A minibinder against a Lewinellaceae UspA domain-containing protein

The target, a UspA domain-containing protein from Lewinellaceae: MTLVIPVVAAGEYFSRPPSHRPMNKIVVPVDFSAAAATALRFAAKLSRSTGMGLTVVYVFNSLVTTNLRETQDELAEDRRVLHEQLEAFTRRHVGKVSTHPPIEIRVAEGIPPVYLQWMSKEKDVAMIVMGGIGTGSGARRDFFGGIAKAISRDGGCPIVLIPQRFPEAKMDSTTNLLEDLSALNA

The starting minibinder, 65 residues long: PKYYKVYVVPSEVREELGIEDLSEYSVVLVLRADEFEKLVKSENARKAIRSLLEEGFDVVVQEVD

Predicted structure:
């Protein structure tokens, strides 16, 4: 079997990279939706309160793009564009980056549920924080919910699902509940 | 294998919704059974839940087979 190993290019740090042993990190998968924005803001707040790093990831599947026959040069250009979009999206929702714990921006090529299941088993991943169920066709309706179910049944890390319209003023008490989850991989 | 969903939901919303509708209005923790067991034994988690209740949230637990 030819396994398509997720292309794990180390992401680029948006802030100063860690100078010592990597700390636990929060993974935020992004599809550029409003739900992803709310999830990112929640995860950024949790990152600041716990000191955990933040990895903002977009899983790029070239087979679902409009360019089904992309060359390696076109694919590299698409990846660069997506990285710039993801960086801009992150800057828009994280707030002051210079004082934030380390933020990694990662565009990975692969199948999104497979890639996220793989990440959920990494030693330094404390949790995955992602947006709630979006609207649309049945094919996409429960996409993140289905990933959360698969990860939990397969022995992955905790999953946190954030509703699109969660009140910002109430995030502090909710993030406090999650602080104990940061130690579950210890 | 069993796993757990822990819903953090505004109290006023919870009375009007069934479990299937809670996810749209809740932060949902999806936890393995061992993670859930550690959470419920945590003093910090108990304090956080108390604060949430005081702020007008309910915490609802669903066991999933």
């Amino acid at each position: 079997m030819t396994l398509v190993i997720p292309v794990v290019a180390a992401g680029e740090y948006f802030s100063r990279p860690p100078s010592h042993r990597p700390m636990n990190k929060i993974v935020v998968p992004v599809d550029f939706s409003a739900a992803a924005a709310t999830a990112l803001r929640f995860a950024a707040k949790l990152s600041r309160s716990t000191g955990m790093g933040l990895t903002v990831v977009y899983v790029f599947n070239s087979l679902v793009t409009t360019n089904l026959r992309e060359t390696q040069d076109e694919l590299a250009e698409d990846r660069r564009v997506l990285h710039e979009q993801l960086e801009a999206f992150t800057r828009r929702h994280v707030g002051k980056v210079s004082t934030h714990p380390p933020i990694e921006i990662r565009v990975a090529e692969g199948i999104p549920p497979v890639y996220l299941q793989w990440m959920s088993k990494e030693k330094d991943v404390a949790m995955i924080v992602m947006g709630g169920i979006g609207t649309g066709s049945g094919a996409r309706r429960d996409f993140f919910g289905g990933i959360a179910k698969a990860i939990s049944r397969d022995g992955g890390c905790p999953i946190v699902l954030i509703p699109q319209r969660f009140p910002e003023a109430k995030m502090d008490s909710t993030t406090n509940l999650l602080e104990d989850l940061s130690a579950l991989n210890a | 294998p069993k796993y757990y969903k822990v819903y953090v939901v505004p109290s006023e919303v919870r009375e009007e919704l069934g479990i299937e509708d809670l996810s749209e209005y809740s932060v949902v923790l999806v936890l393995r059974a061992d993670e859930f067991e550690k959470l419920v034994k945590s003093e910090n988690a108990r304090k956080a839940i108390r604060s949430l209740l005081e702020e007008g949230f309910d915490v609802v637990v669903q066991e999933v087979d």

The binder's second strand paired with the target strand running from Ile159 to Ile162, while its second and third helices lay against the target helix carrying Leu177, Asp180 and Leu184. Its N-terminus reached the target's Lys149, Ser152 and Arg153. Residues numbered above 65 are the target's, and the rest are the binder's unless stated otherwise. All structures and outcomes here were computed rather than measured.

1. The first mutant combined V28A, N44D and E55S. Val28, in the pairing strand, had packed against Leu161, Asn44 had grazed Asp180, and Glu55 had hydrogen-bonded to Lys170 and Ser173. In the prediction, it behaved as a severely compromised binder. Ala28 kept its contacts, but Ser55 lost the Ser173 bond and Asp44 put a negative charge beside Asp180. Repulsion probably contributed, and the starting design remained the baseline.

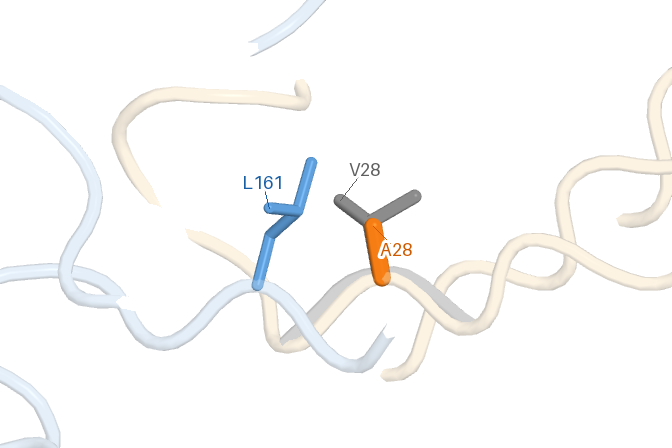
V28A beside Leu161, with the old side chain gray, the new one orange and the target's residues blue. Dashes in these pictures mark polar contacts in a single prediction; the text follows the consensus of the predictions, so the two can differ.

2. Next came E24P, E35V and A45S. Glu24, in a loop, had brushed Pro163. Glu35, in the second helix, had rested on Pro158 and Leu184, and Ala45, in the third, had bonded to Asp180 through its backbone. Put simply, the mutant was predicted to stick more tightly, and it became the baseline. Pro24 and Val35 made only light contact, Ser45 offered Asp180 its hydroxyl, and Arg32 gained a bond to Asn185. Those bonds may have helped, as may removing a carboxylate from a nonpolar patch.

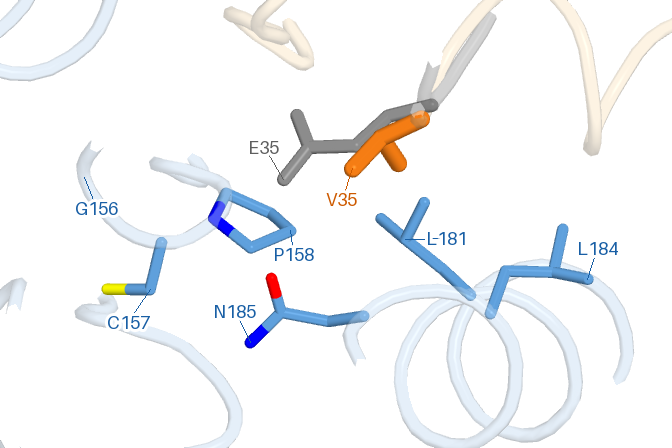
E35V among Pro158, Leu181, Leu184 and Asn185.

3. R32H and S42G altered loop residues. Arg32 had lain against Gly155 and hydrogen-bonded to Asn185 and the Gly156 backbone, while Ser42 had bonded to Asp180. Predicted binding strength fell below the baseline's. His32 kept only the Gly155 contact, and Gly42 made no lasting contact. Histidine lacks arginine's reach and glycine has no hydroxyl, so the lost bonds were the likely cost.

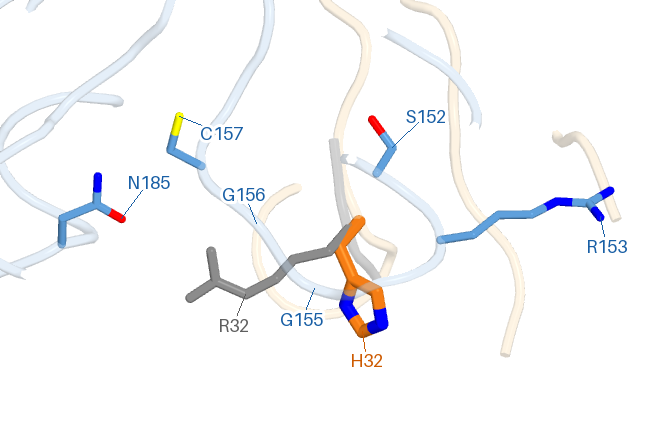
R32H near Gly155, Gly156 and Asn185.

4. This mutant carried Y3W, K38M and L52Y. Tyr3, in the first strand, had lain across Lys149, Ser152 and Arg153. On the helices, Lys38 had touched Leu184, and Leu52 had met Ser173 and Thr174. The baseline was predicted to be by far the better binder. Met38 kept Leu184 and Tyr52 added hydrogen bonds, but Trp3 left Lys149 and Arg153 for Gly155 and Gly156, and Pro1 also lost Arg153. The larger rings may have unseated the binder.

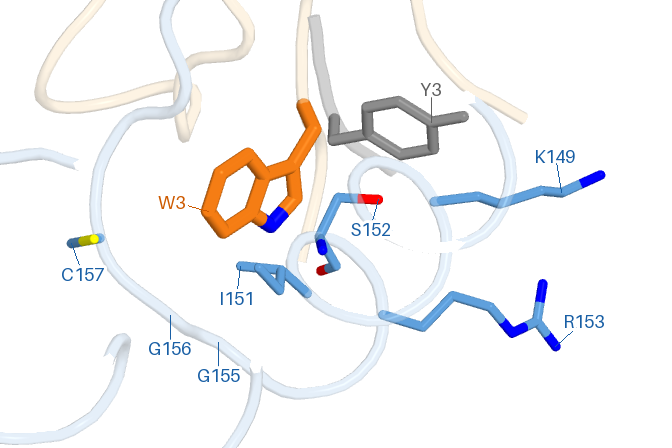
Y3W with Lys149, Ser152, Arg153, Gly155 and Gly156.

5. P1Y, L31Y and S42Y each introduced a tyrosine. Pro1 had touched Arg153, Leu31 in the pairing strand had packed against Pro158 and Leu181, and Ser42 had bonded to Asp180. The edits hurt predicted binding badly, and the binder shifted on the target. Tyr1 found no stable partner, Tyr31 added Leu178, and Tyr42 traded its bond for packing against Asp180, Leu184 and the target's Phe14. The original pose probably lacked room for this bulk.

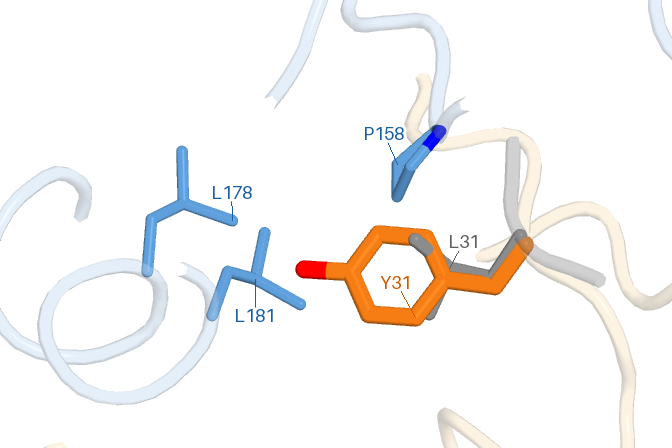
L31Y near Pro158, Leu178 and Leu181, with the old binder laid onto the new pose.

6. S23A, R32E and I49V followed. Ser23, in a loop, had no lasting contact, Arg32 had bonded to Gly156 and Asn185, and Ile49 in the third helix had skimmed Leu177. The mutant was modelled as a compromised binder. Ala23 stayed clear of the target, Val49 lost Leu177, and Glu32 retained only Gly155. A carboxylate cannot replace arginine as a hydrogen-bond donor, which probably mattered.

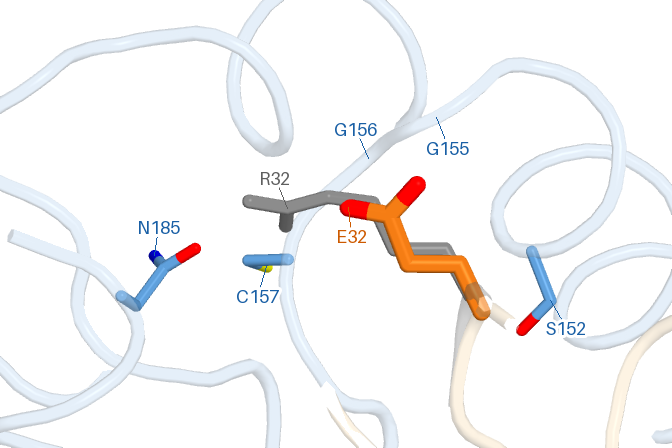
R32E near Gly155, Gly156 and Asn185.

7. The edits here were S23E, V30I and S45T. Ser23 had been unengaged, and Ser45 had bonded to Asp180. Val30, in the pairing strand, had packed against Ala148 and Leu161, with backbone bonds to Ser152 and Ile159. The mutant was expected to stick about as well as before, so the baseline stayed. Glu23 reached Ile133, Ile30 gained packing on Ile159 but lost the Ser152 bond, and Thr45 still bonded to Asp180. Keeping the strand pairing and the hydroxyl apparently sufficed.

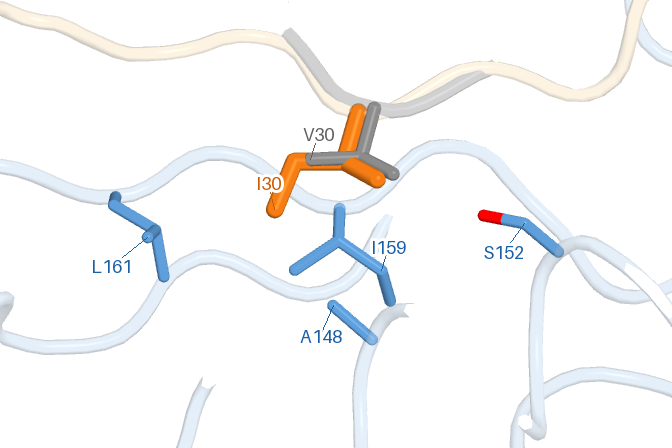
V30I among Ala148, Ser152, Ile159 and Leu161.

8. V28I, L31P and R32Q fell along the pairing strand and its following loop. Val28 had met Leu161, Leu31 had met Pro158 and Leu181, and Arg32 had bonded to Gly156 and Asn185. Computed binding strength was far below the baseline's. Ile28 kept its contacts, but Pro31 lost its hold and Gln32 lay against Gly155 and Gly156 without hydrogen bonding. Proline suits strands poorly and may have distorted this one.

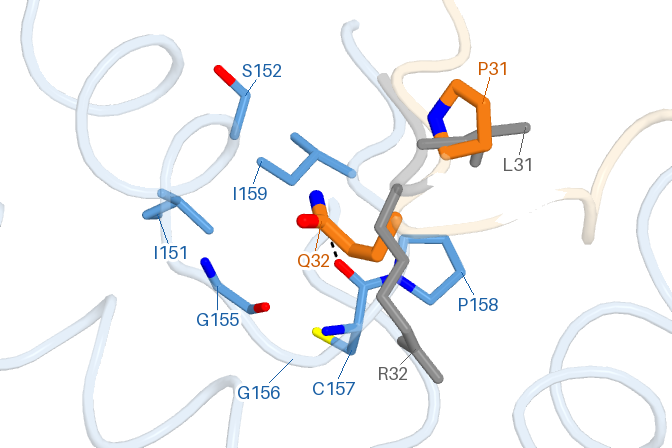
R32Q and L31P beside Gly155, Gly156, Pro158 and Ile159.

9. V30L was paired with D65H. Val30 had sat against Ala148 and Leu161, and the C-terminal Asp65 had bonded to Arg153 through its backbone. The mutant was predicted to roughly match the baseline, which was retained. Leu30 added packing on Ile159 and lost the Ser152 bond, while His65 still bonded to Arg153. That bond and the Ile159 pairing used main-chain atoms, which may explain the tolerance.

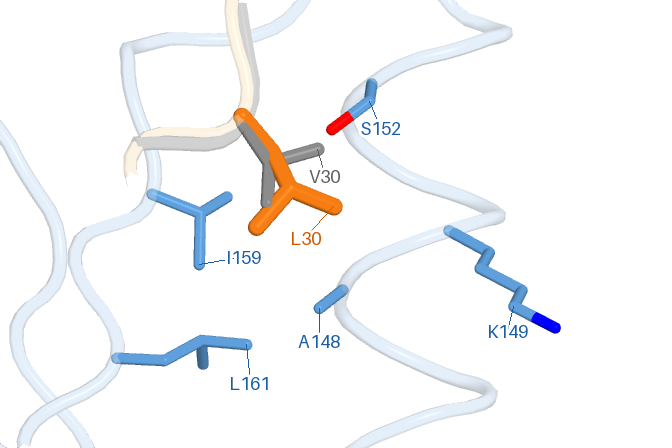
V30L among Ala148, Ser152, Ile159 and Leu161.

10. S45N and L52S lay in the third helix, where Ser45 had bonded to Asp180 and Leu52 had packed against Ser173 and Thr174. Together they weakened predicted binding. Asn45 touched Leu181 instead of bonding to Asp180, and Ser52 touched only Leu177. Either the missing bond or the smaller nonpolar surface could have been responsible.

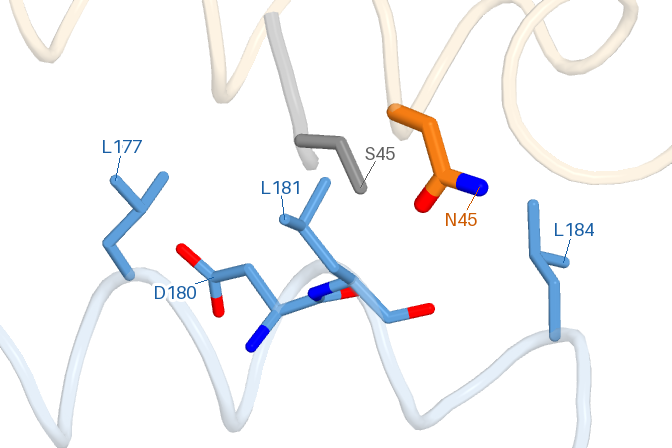
S45N near Leu177, Asp180, Leu181 and Leu184.

11. L39F and F57L exchanged residue types. Leu39, in the second helix, had touched Leu184, and Phe57, in the third strand, had touched Lys170. The mutant behaved as an improved binder in the prediction and became the baseline. Phe39 spanned Leu177, Leu181 and Leu184, Leu57 added Phe166, and Asn44 gained a bond to the Asn176 backbone, although Leu29 lost Leu177 and Leu31 lost Leu181. The ring plausibly covered this leucine-rich face better, though neither edit was tested alone.

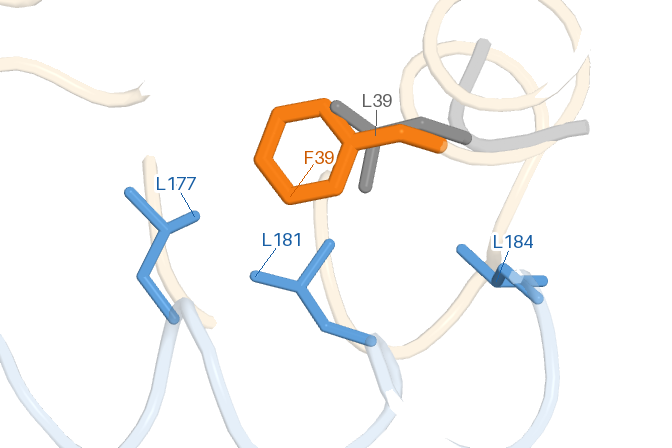
L39F against Leu177, Leu181 and Leu184.

12. S23E and V30I were tried on the new baseline, where Ser23 had grazed Pro163 and Val30 had packed against Ala148 and Leu161. The mutant was predicted to stick much as before, and the edits were not kept. Glu23 brushed Ile133, Leu161 and Pro163, and Ile30 again added Ile159 packing. These additions were presumably too marginal to matter.

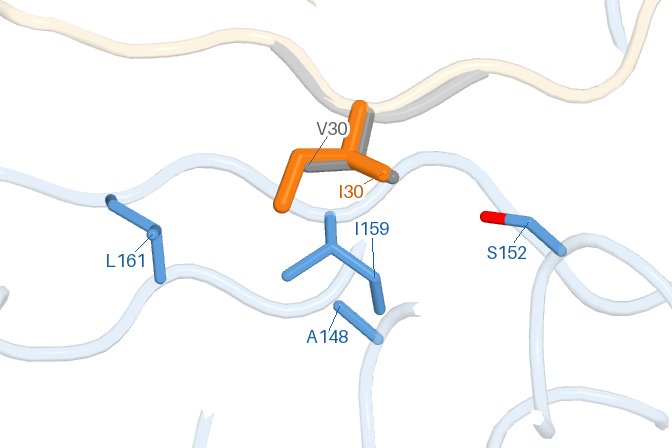
V30I with Ala148, Ile159 and Leu161.

13. V30H came with A48E. Val30 had contacted Ala148, Ile159 and Leu161, and Ala48 in the third helix had touched Leu177. Predicted binding strength seemed level with the baseline, which stood. His30 preserved valine's contacts, and Glu48 added Asn176, while Val28 and Ile49 lost some packing. Position 30 again appeared to depend more on its backbone than on its side chain.

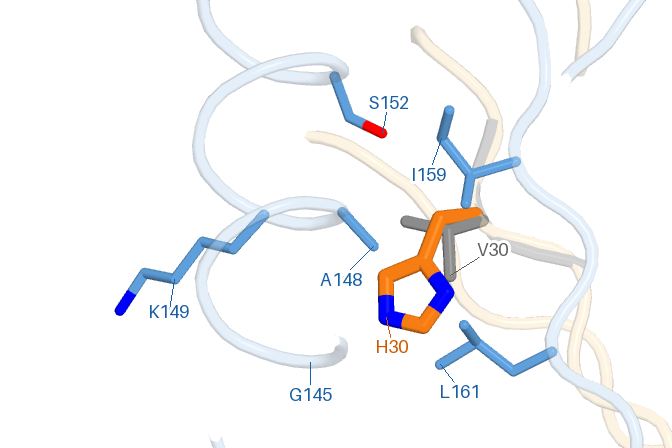
V30H among Ala148, Ser152, Ile159 and Leu161.

14. This mutant combined L31T, N44E and L52V. Leu31 had packed against Pro158, Asn44 had bonded to Asn176 and rested on Asp180, and Leu52 had met Ser173 and Leu177. The baseline was computed to be much the better binder. Val52 kept its partners, but Thr31 only grazed Pro158 and Leu181, and Glu44 lost the Asn176 bond. Pro1 and Tyr3 also left Arg153. Thinner packing and an acid near Asp180 were plausible causes.

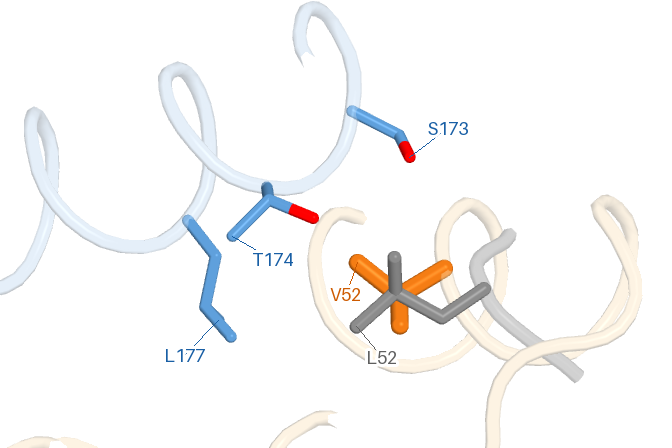
L52V beside Ser173, Thr174 and Leu177.

15. L29N was combined with K38P. Leu29, in the pairing strand, had packed against Val160 and Leu178, and Lys38 had touched Leu184. The pair sharply reduced predicted binding. Asn29 lost Val160, Pro38 still touched Leu184, and Asn44 lost Asn176 and Asp180. An amide in a nonpolar pocket and a proline within a helix could each have done the damage.

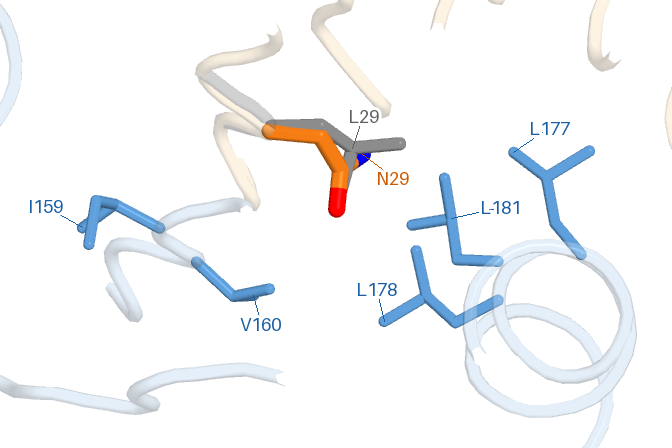
L29N among Val160, Leu177, Leu178 and Leu181.

The best design was mutant 11, which carried E24P, E35V, A45S, L39F and F57L. It had a confidently modelled interface and was predicted to bind better than the start.

Its sequence: PKYYKVYVVPSEVREELGIEDLSPYSVVLVLRADVFEKFVKSENSRKAIRSLLEEGLDVVVQEVD

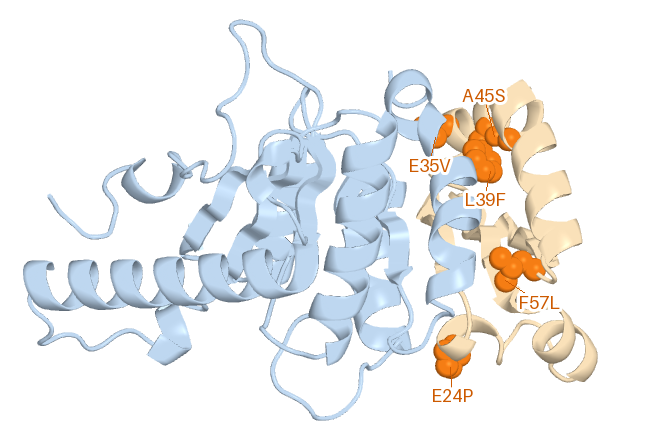
The final complex, with the target pale blue, the binder pale orange and the side chains that differ from the start as orange spheres.

Because edits always came in groups, the preferences at individual positions are inferences. The predictions favor a binder that pairs the backbone of residues 28 and 30 with the target's Leu161 and Ile159, with leucines at 29 and 31 against Val160, Leu178 and Pro158. The side chain at 30 could be valine, isoleucine, leucine or histidine. Against the target's helix, they favor phenylalanine at 39 over Leu177, Leu181 and Leu184, with leucine at 52 beside Ser173 and at 57 beside Phe166.

Around that core, the predictions favor arginine at 32 to bond with Gly156 and Asn185, serine at 42 and serine or threonine at 45 near Asp180, and neutral asparagine at 44. Pro1 and Tyr3 seem best left against Arg153. They disfavor acids at 32 or 44, proline at 31 or 38, a polar residue at 29, and added aromatic bulk at 3, 31, 42 or 52, even when it brings new contacts.